A nanobody and its interface with a KTSC domain-containing protein

The starting design was a 125-residue nanobody, modelled against a KTSC domain-containing protein with its CDR2 and CDR3 loops supplying most of the contacts. All structures and binding effects described here were computed, and none was measured in a laboratory.

Target sequence: MQRQIVESTSIKSIGYDQEEEVLEVEFQSGGVYQYIGVPRDVYGGLLAARSKGRYFGEFVRLSYPYEKIR

Starting nanobody: EVQLVESGGGLVEAGGSLRLSCVASGLTLSNSALAWFRQVPGQEREFVSHIGARRGRTYYADSVKGRFTISRDNAKNAMYLQMNELKPDDTAVYYCAAREYGAPSSGPGPGYTFWGQGTQVTVSS

Predicted structure:
């Protein structure tokens, strides 16, 4: 999945597959995770957030099933 | 009114198989992301499997990979969970869940809007 680099102390890059509704997050620590069933508006909110790490923790981390892919 | 109705649960010996069904009314499953969750009393619901709305990409919890298969039958407006090589640890109430493709989030929490009432699966040793 193509990812865009973002400005964040915890998140390195973010990608989104709109057809499958999968959010892919690469962390500065090196892990890459796919979050499943993430609505497009949640992805948009993550991109727009001033603190992407805080947004992720509040709206994504415990809300969607996920798979670690690296 | 949207309703999801699970069926196919029951008592089975370890190593056996069951096929769960989820039939929808008021919602077209062919345009929905679909999932199965399970819950043991006193524990939080556990993700089991997901099938995507558009390309139908499937995902499975590690504990069920290779044993369970999620599928969809658009003509019957139904989804299924084929459960093989069942273990006592698979004992739970199984719920089907759905979210229409493109629907906005409803806030923090699970990303699925509609849930069934559950069907009991009991695996004896």
């Amino acid at each position: 999945m193509q990812r865009q680099i973002v400005e964040s102390t915890s998140i390195k890059s973010i990608g989104y597959d709109q057809e499958e509704e999968v959010l892919e997050v690469e962390f500065q620590s090196g892990g890459v995770y796919q979050y499943i069933g993430v609505p497009r508006d949640v992805y948009g909110g993550l991109l727009a957030a001033r603190s992407k790490g805080r947004y992720f923790g509040e709206f994504v981390r415990l809300s969607y099933p996920y798979e670690k892919i690296r | 009114e949207v309703q999801l109705v699970e069926s196919g649960g029951g008592l089975v010996e370890a190593g056996g198989s069951l096929r769960l069904s989820c039939v929808a009314s008021g919602l077209t499953l062919s345009n929905s992301a679909l999932a199965w969750f399970r819950q043991v009393p006193g524990q939080e619901r556990e993700f089991v499997s997901h099938i995507g709305a558009r390309r139908g990409r499937t995902y499975y919890a590690d504990s069920v990979k290779g044993r369970f298969t999620i599928s969809r039958d658009n003509a019957k407006n139904a989804m299924y969970l084929q459960m093989n090589e069942l273990k006592p640890d698979d004992t739970a109430v199984y719920y089907c869940a759905a979210r229409e493709y493109g629907a906005p989030s409803s806030g923090p929490g699970p990303g699925y809007t509609f849930w069934g009432q559950g069907t009991q699966v009991t695996v004896s040793s």

Residues are numbered sequentially along each chain, without an antibody numbering scheme. The nanobody gripped an acidic stretch of the target, from Asp17 to Glu21. Its Arg55 formed salt bridges with Asp17 and Glu19, its Arg99 paired with Glu21, and its Arg54, Arg57 and Tyr101 lay alongside. Its Phe47, His50 and Tyr59 covered a more hydrophobic patch made of target Val22, Ile36 and Pro65, while CDR3 continued past target Pro39, Asp41 and Ser63. Each mutant was made from, and compared with, the best design so far, called the template.

The first mutant, p.Pro104Lys in CDR3, ranked about level with the template. Proline had only grazed target Pro39 and Asp41, whereas lysine rested against Asp41. A positive side chain suits an acidic neighbour in principle, but no salt bridge appeared, and the template was unchanged.

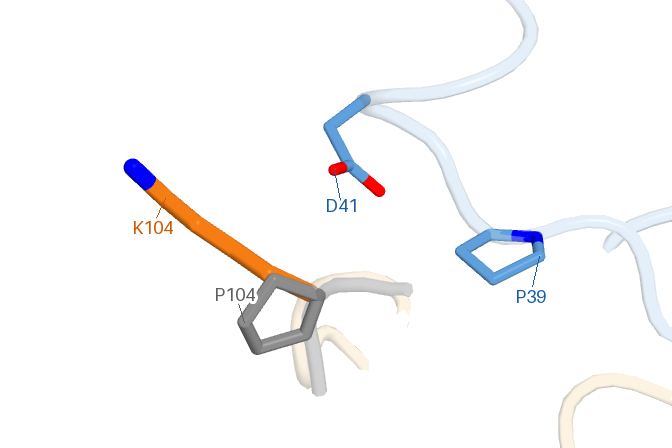
The p.Pro104Lys mutation near target Pro39 and Asp41, with the old side chain gray, the new one orange and target residues blue. Here and below, any dashes link polar atoms that lie close in one sampled model; the text goes by what most predictions agree on, which may be fewer bonds.

Together, p.Ser105Ala and p.Pro110Trp in CDR3 came out ahead in the prediction. Alanine gave up serine's side-chain hydrogen bond to target Asp41 but kept the backbone bond and the contact with Pro39. Where proline had just brushed target Ser63, tryptophan lay against Tyr64 and Pro65, and binder Phe47 also reached target Ile36. A broad indole ring suits aromatic and proline surfaces, although neither mutation was tested alone. Both entered the template.

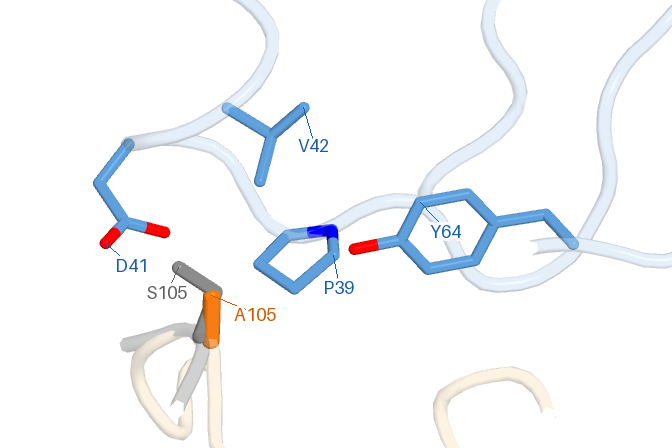
The p.Ser105Ala mutation with target Pro39, Asp41, Val42 and Tyr64.

Combining p.Arg99Glu and p.Tyr112Thr, both in CDR3, was expected to hurt greatly. The mutant could not be placed reliably on the target. Arginine had formed a salt bridge with target Glu21, which glutamate would presumably repel, and tyrosine had met Pro65 with a ring that threonine lacks. Either change could have been responsible.

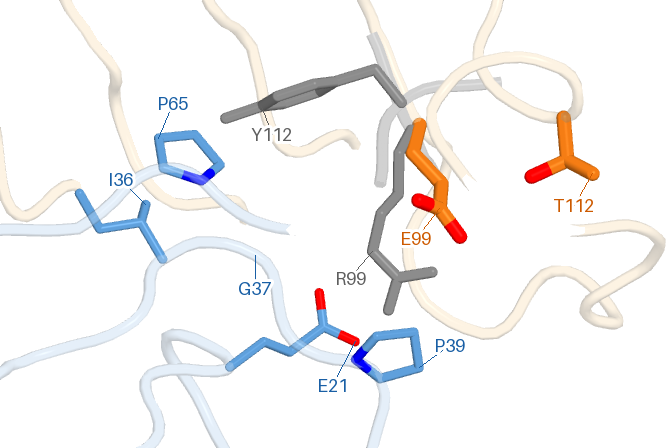
The p.Arg99Glu and p.Tyr112Thr mutations laid onto the template's pose, near target Glu21, Pro39 and Pro65.

With p.Ser106Ala, the ranking was essentially unchanged. Neither side chain at this CDR3 position touched the target consistently, so the hydroxyl seemed dispensable. Binder Phe47 lost contact with target Ile36 at no evident cost, and the template kept its serine.

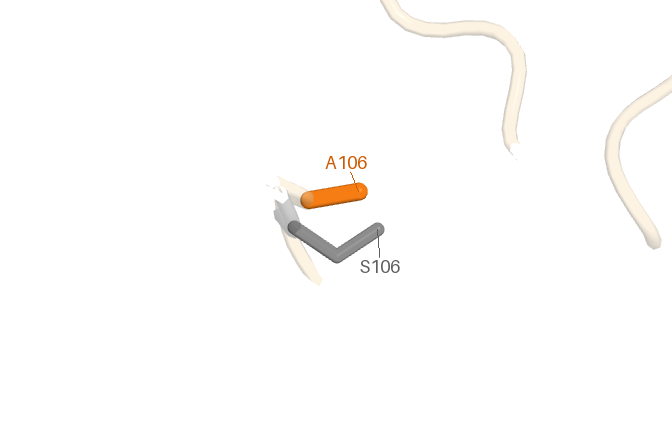
The p.Ser106Ala mutation, with no target residue close enough to be drawn.

In CDR2, p.Arg54Asn ranked worse. Asparagine stayed against target Glu19, as arginine had, and even added a hydrogen bond to its backbone. The contacts therefore did not explain the decline, but a positive charge beside this acidic loop may be useful even without a salt bridge.

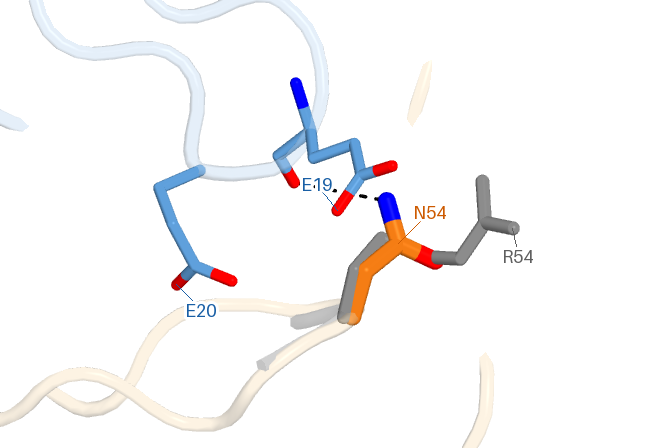
The p.Arg54Asn mutation beside target Glu19 and Glu20.

The mutant carrying p.Arg57Tyr in CDR2 and p.Tyr112Phe in CDR3 came out behind. Tyrosine at 57 still touched target Glu20 but lacked arginine's hydrogen bonds to Glu20 and Gln34, while phenylalanine at 112 no longer held against Pro65. Binder Tyr59 also let go of target Gln34 and Glu67, and binder Phe47 of Ile36. With losses at both sites, the cost could not be assigned to one.

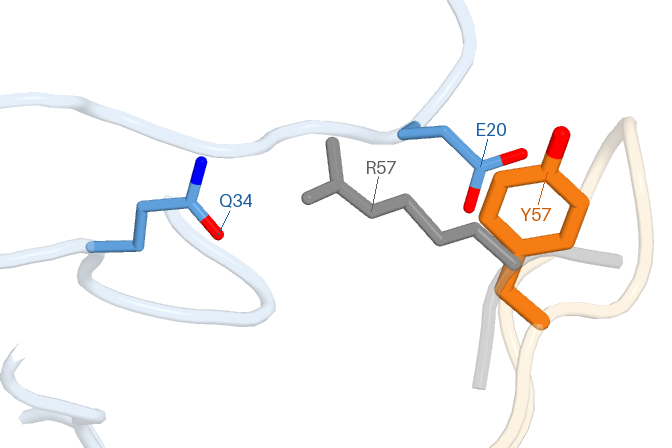
The p.Arg57Tyr mutation with target Glu20 and Gln34.

Pairing p.His50Tyr in CDR2 with p.Pro104Asn in CDR3 was expected to hurt. Tyrosine kept histidine's contact with target Ile36, reached Gly37 and hydrogen-bonded to the Glu20 backbone, and asparagine settled against Asp41. Elsewhere, however, the hydrogen bonds from binder Arg57 to target Gln34 and from binder Gly102 to target Glu21 disappeared. The larger ring may have displaced its neighbours, though its effect was not isolated.

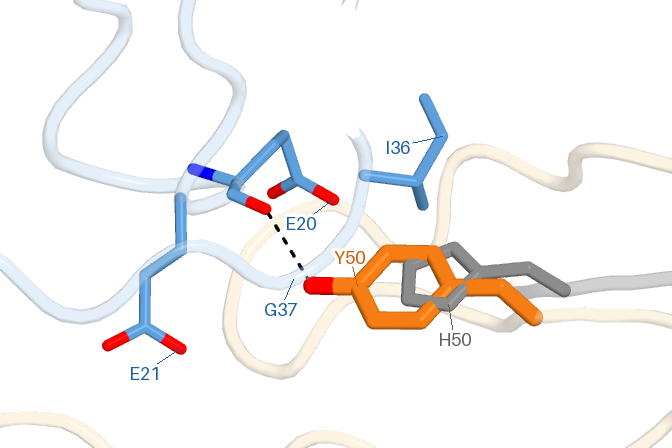
The p.His50Tyr mutation among target Glu20, Glu21, Ile36 and Gly37.

On its own, p.Tyr112Arg ranked far worse, and the prediction gave no trustworthy arrangement of the complex. Tyrosine had lain against target Pro65, in the hydrophobic part of the site. A flexible, charged side chain probably suited that setting poorly, despite the acidic residues elsewhere on the target.

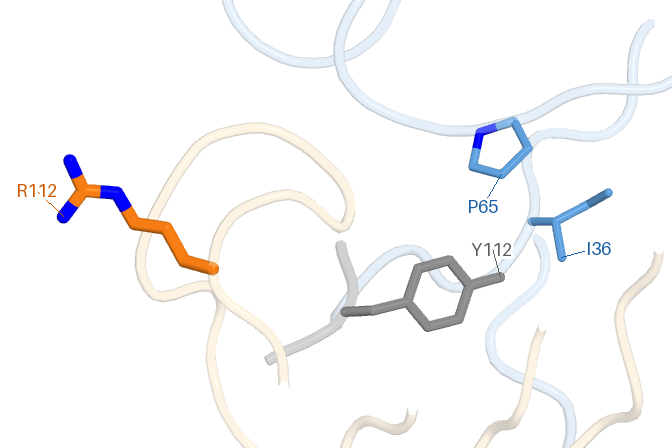
The p.Tyr112Arg mutation laid onto the template's pose, near target Ile36 and Pro65.

The CDR2 pair p.Arg55Tyr and p.Arg57Tyr came out behind in the prediction. Tyrosine at 55 remained against the acidic loop and kept its backbone bond to target Glu20, but the salt bridges to Asp17 and Glu19 were gone. Position 57 again lost its hydrogen bonds, and binder Tyr59 again left target Gln34 and Glu67. Neutral rings could apparently cover this surface without replacing the arginines' polar interactions.

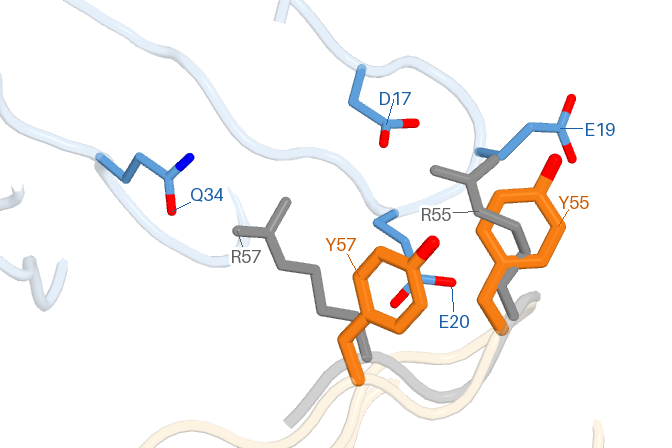
The p.Arg55Tyr and p.Arg57Tyr mutations with target Asp17, Glu19, Glu20 and Gln34.

Tried again on the template containing Ala105 and Trp110, p.Pro104Lys ranked better and was carried forward. As before, lysine turned a glancing contact into a steady one with target Asp41, without a salt bridge. The contacts did not show why the outcome differed this time. The altered CDR3 may have accommodated lysine more readily.

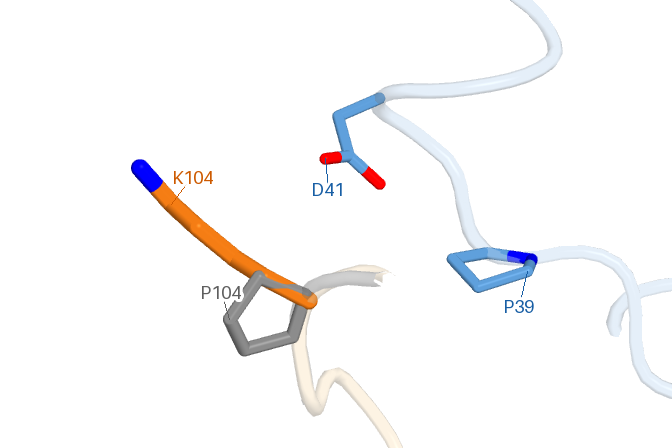
The p.Pro104Lys mutation beside target Pro39 and Asp41.

Removing a CDR3 hydroxyl with p.Tyr101Phe was expected to hurt. The ring still lay along target Gln18, Glu19 and Glu21, but could no longer hydrogen-bond to the Gln18 backbone. Binder Arg54 also lost a backbone bond to target Glu20, while binder Trp110 gained one with target Ser63. The hydroxyl probably helped anchor the ring on this polar loop.

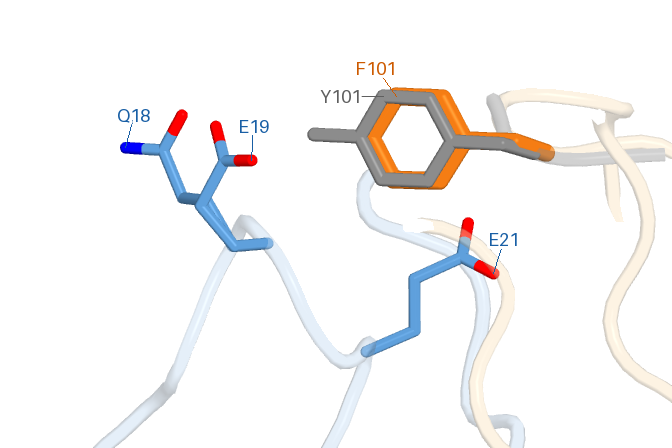
The p.Tyr101Phe mutation with target Gln18, Glu19 and Glu21.

The p.Arg54Val mutant ranked worse than the template. Valine touched target Glu19 but lacked the backbone bond to Glu20 that arginine made in this template, and binder Tyr59 slipped off target Glu67. As with asparagine, a shorter, uncharged residue seemed a poorer match for the acidic loop.

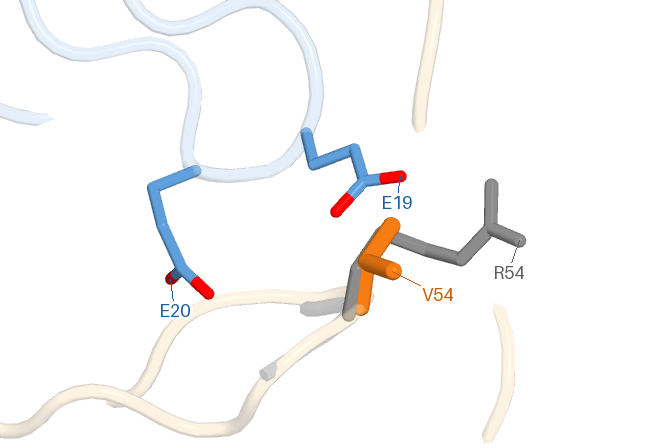
The p.Arg54Val mutation next to target Glu19 and Glu20.

In CDR1, p.Ala33Leu came out far ahead in the prediction. Alanine had made no lasting contact, whereas leucine extended to target Glu21. Glutamate has a nonpolar stem behind its charged tip, and leucine plausibly filled a gap there while leaving the salt bridge from binder Arg99 intact. Leu33 joined the template.

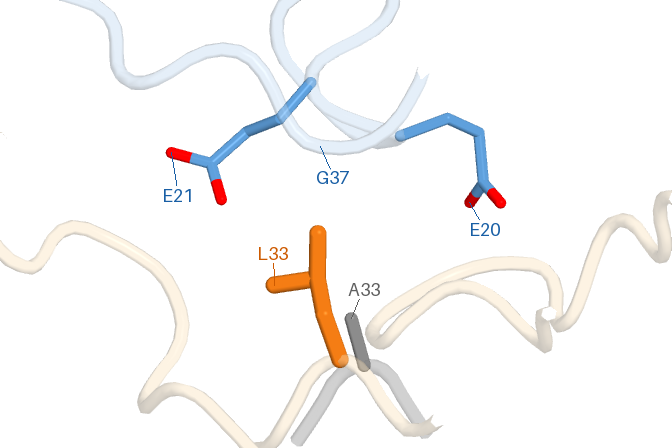
The p.Ala33Leu mutation near target Glu20, Glu21 and Gly37.

Introducing p.Gly52Asn and p.Arg54Lys into CDR2 was expected to hurt substantially. Asparagine hydrogen-bonded to target Glu20, which glycine had scarcely reached, and lysine kept arginine's contact with Glu19. Yet binder Arg55 lost its salt bridge to target Asp17, and binder Arg57 left Glu20. Since the positive charge was retained, crowding at 52 was a plausible cause, but lysine could not be cleared of blame.

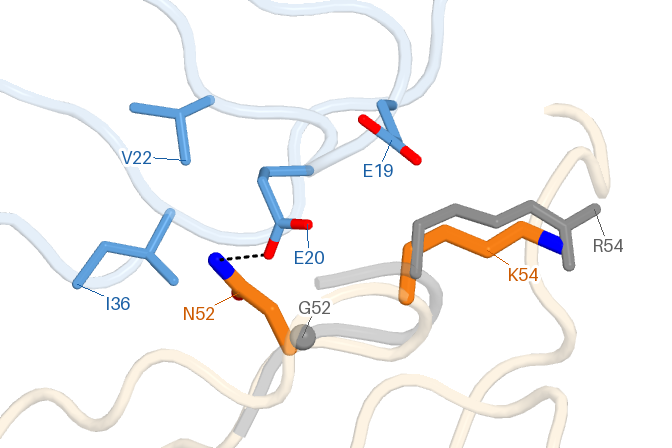
The p.Gly52Asn and p.Arg54Lys mutations with target Glu19, Glu20, Val22 and Ile36.

A mutant with p.His50Leu in CDR2 and p.Tyr112Trp in CDR3 ranked far worse. Leucine preserved the contact with target Ile36, but tryptophan did not maintain tyrosine's light touch on Ile36 and Pro65. Binder Phe47 lost target Ile36, and binder Arg57 lost target Glu20. The changed shapes may have shifted how the nanobody sat, with each mutation's share unknown.

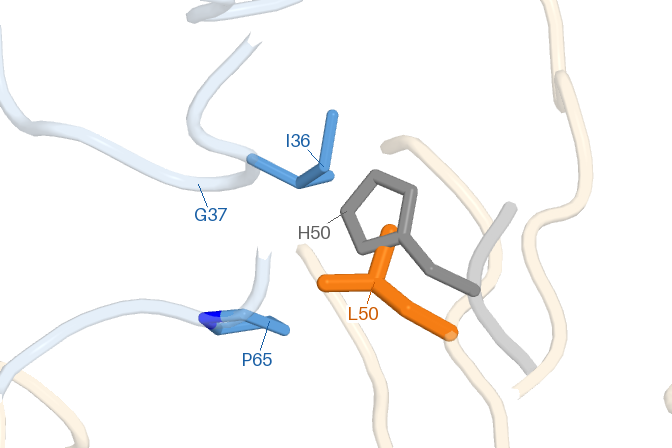
The p.His50Leu mutation with target Ile36, Gly37 and Pro65.

Tested alone, p.Tyr112Phe came out far behind. The faint contacts with target Ile36 and Pro65 vanished, and binder Phe47, Arg57 and Trp110 lost contacts with target Ile36, Glu20 and Ser63, respectively. Tyrosine had shown no hydrogen bond to the target, so its direct contacts hardly accounted for so large an effect. Its hydroxyl may instead have supported the shape of CDR3, which would also fit the other substitutions here.

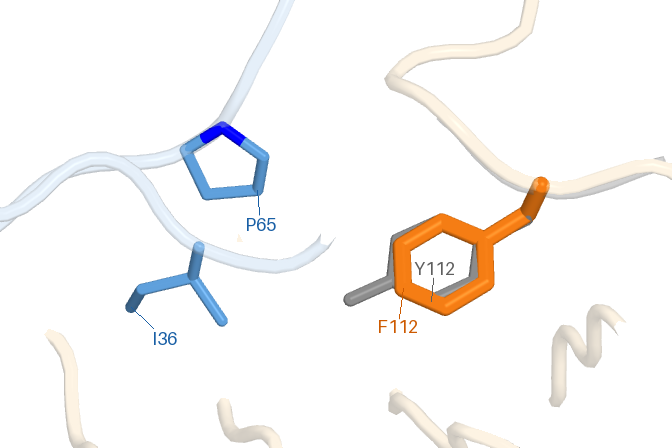
The p.Tyr112Phe mutation near target Ile36 and Pro65.

The CDR2 mutation p.Arg54Tyr was expected to hurt. Tyrosine lay against target Glu19 as arginine had. Binder Arg55 gained a salt bridge to target Glu20, while binder Trp110 lost target Ser63. Small and large neutral replacements had now both fared worse, suggesting that charge mattered more than bulk at 54.

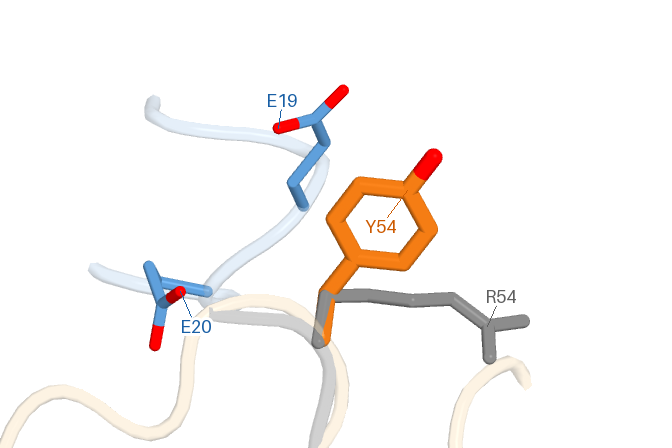
The p.Arg54Tyr mutation beside target Glu19 and Glu20.

The p.Gly56Lys mutant, also in CDR2, ranked worse. Lysine only skimmed target Glu20, as glycine had, although binder Arg55 gained a salt bridge to that residue. The contacts offered no explanation. Glycine permits backbone angles that other residues resist, and the loop may have relied on that freedom.

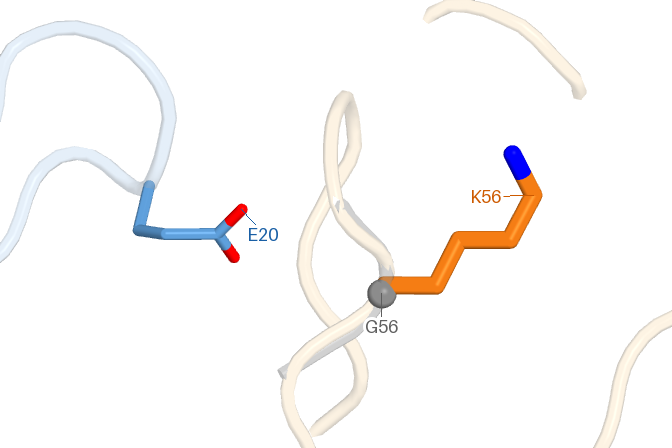
The p.Gly56Lys mutation near target Glu20.

The best design overall was the template carrying p.Ala33Leu, p.Pro104Lys, p.Ser105Ala and p.Pro110Trp. It ranked far better than the starting nanobody, and its interface was predicted with confidence.

Final nanobody: EVQLVESGGGLVEAGGSLRLSCVASGLTLSNSLLAWFRQVPGQEREFVSHIGARRGRTYYADSVKGRFTISRDNAKNAMYLQMNELKPDDTAVYYCAAREYGAKASGPGWGYTFWGQGTQVTVSS

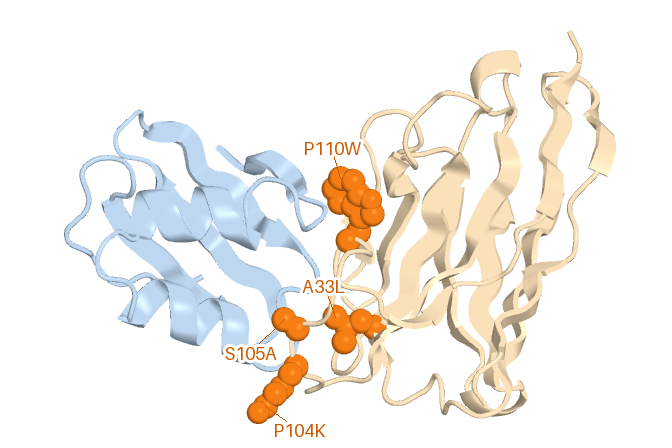
The whole final complex, with the target pale blue, the binder pale orange and side chains that differ from the start as orange spheres.

Against the target's acidic stretch, the predictions favored keeping the binder's arginines. Arg55 and Arg99 supplied salt bridges, Arg57 supplied hydrogen bonds, and Arg54 added nearby charge, although only position 54 was changed in isolation. They also favored Tyr101, whose hydroxyl reached the target Gln18 backbone, and especially the nonpolar Leu33 against target Glu21. Around target Ile36, Tyr64 and Pro65, the preferred design presented the rings of Phe47, His50, Tyr59 and Trp110, the last introduced together with Ala105. Lys104 beside target Asp41 was favored only after that pair was in place.

The predictions argued against removing positive charge from the acidic loop, and against adding a side chain at binder Gly56 or possibly Gly52. Above all, they favored leaving Tyr112 alone, since even phenylalanine was a poor substitute. A new hydrogen bond or an extra positive charge was not enough in itself: the favored mutants added contact where the binder had hardly reached the target, while preserving its hold on the acidic stretch.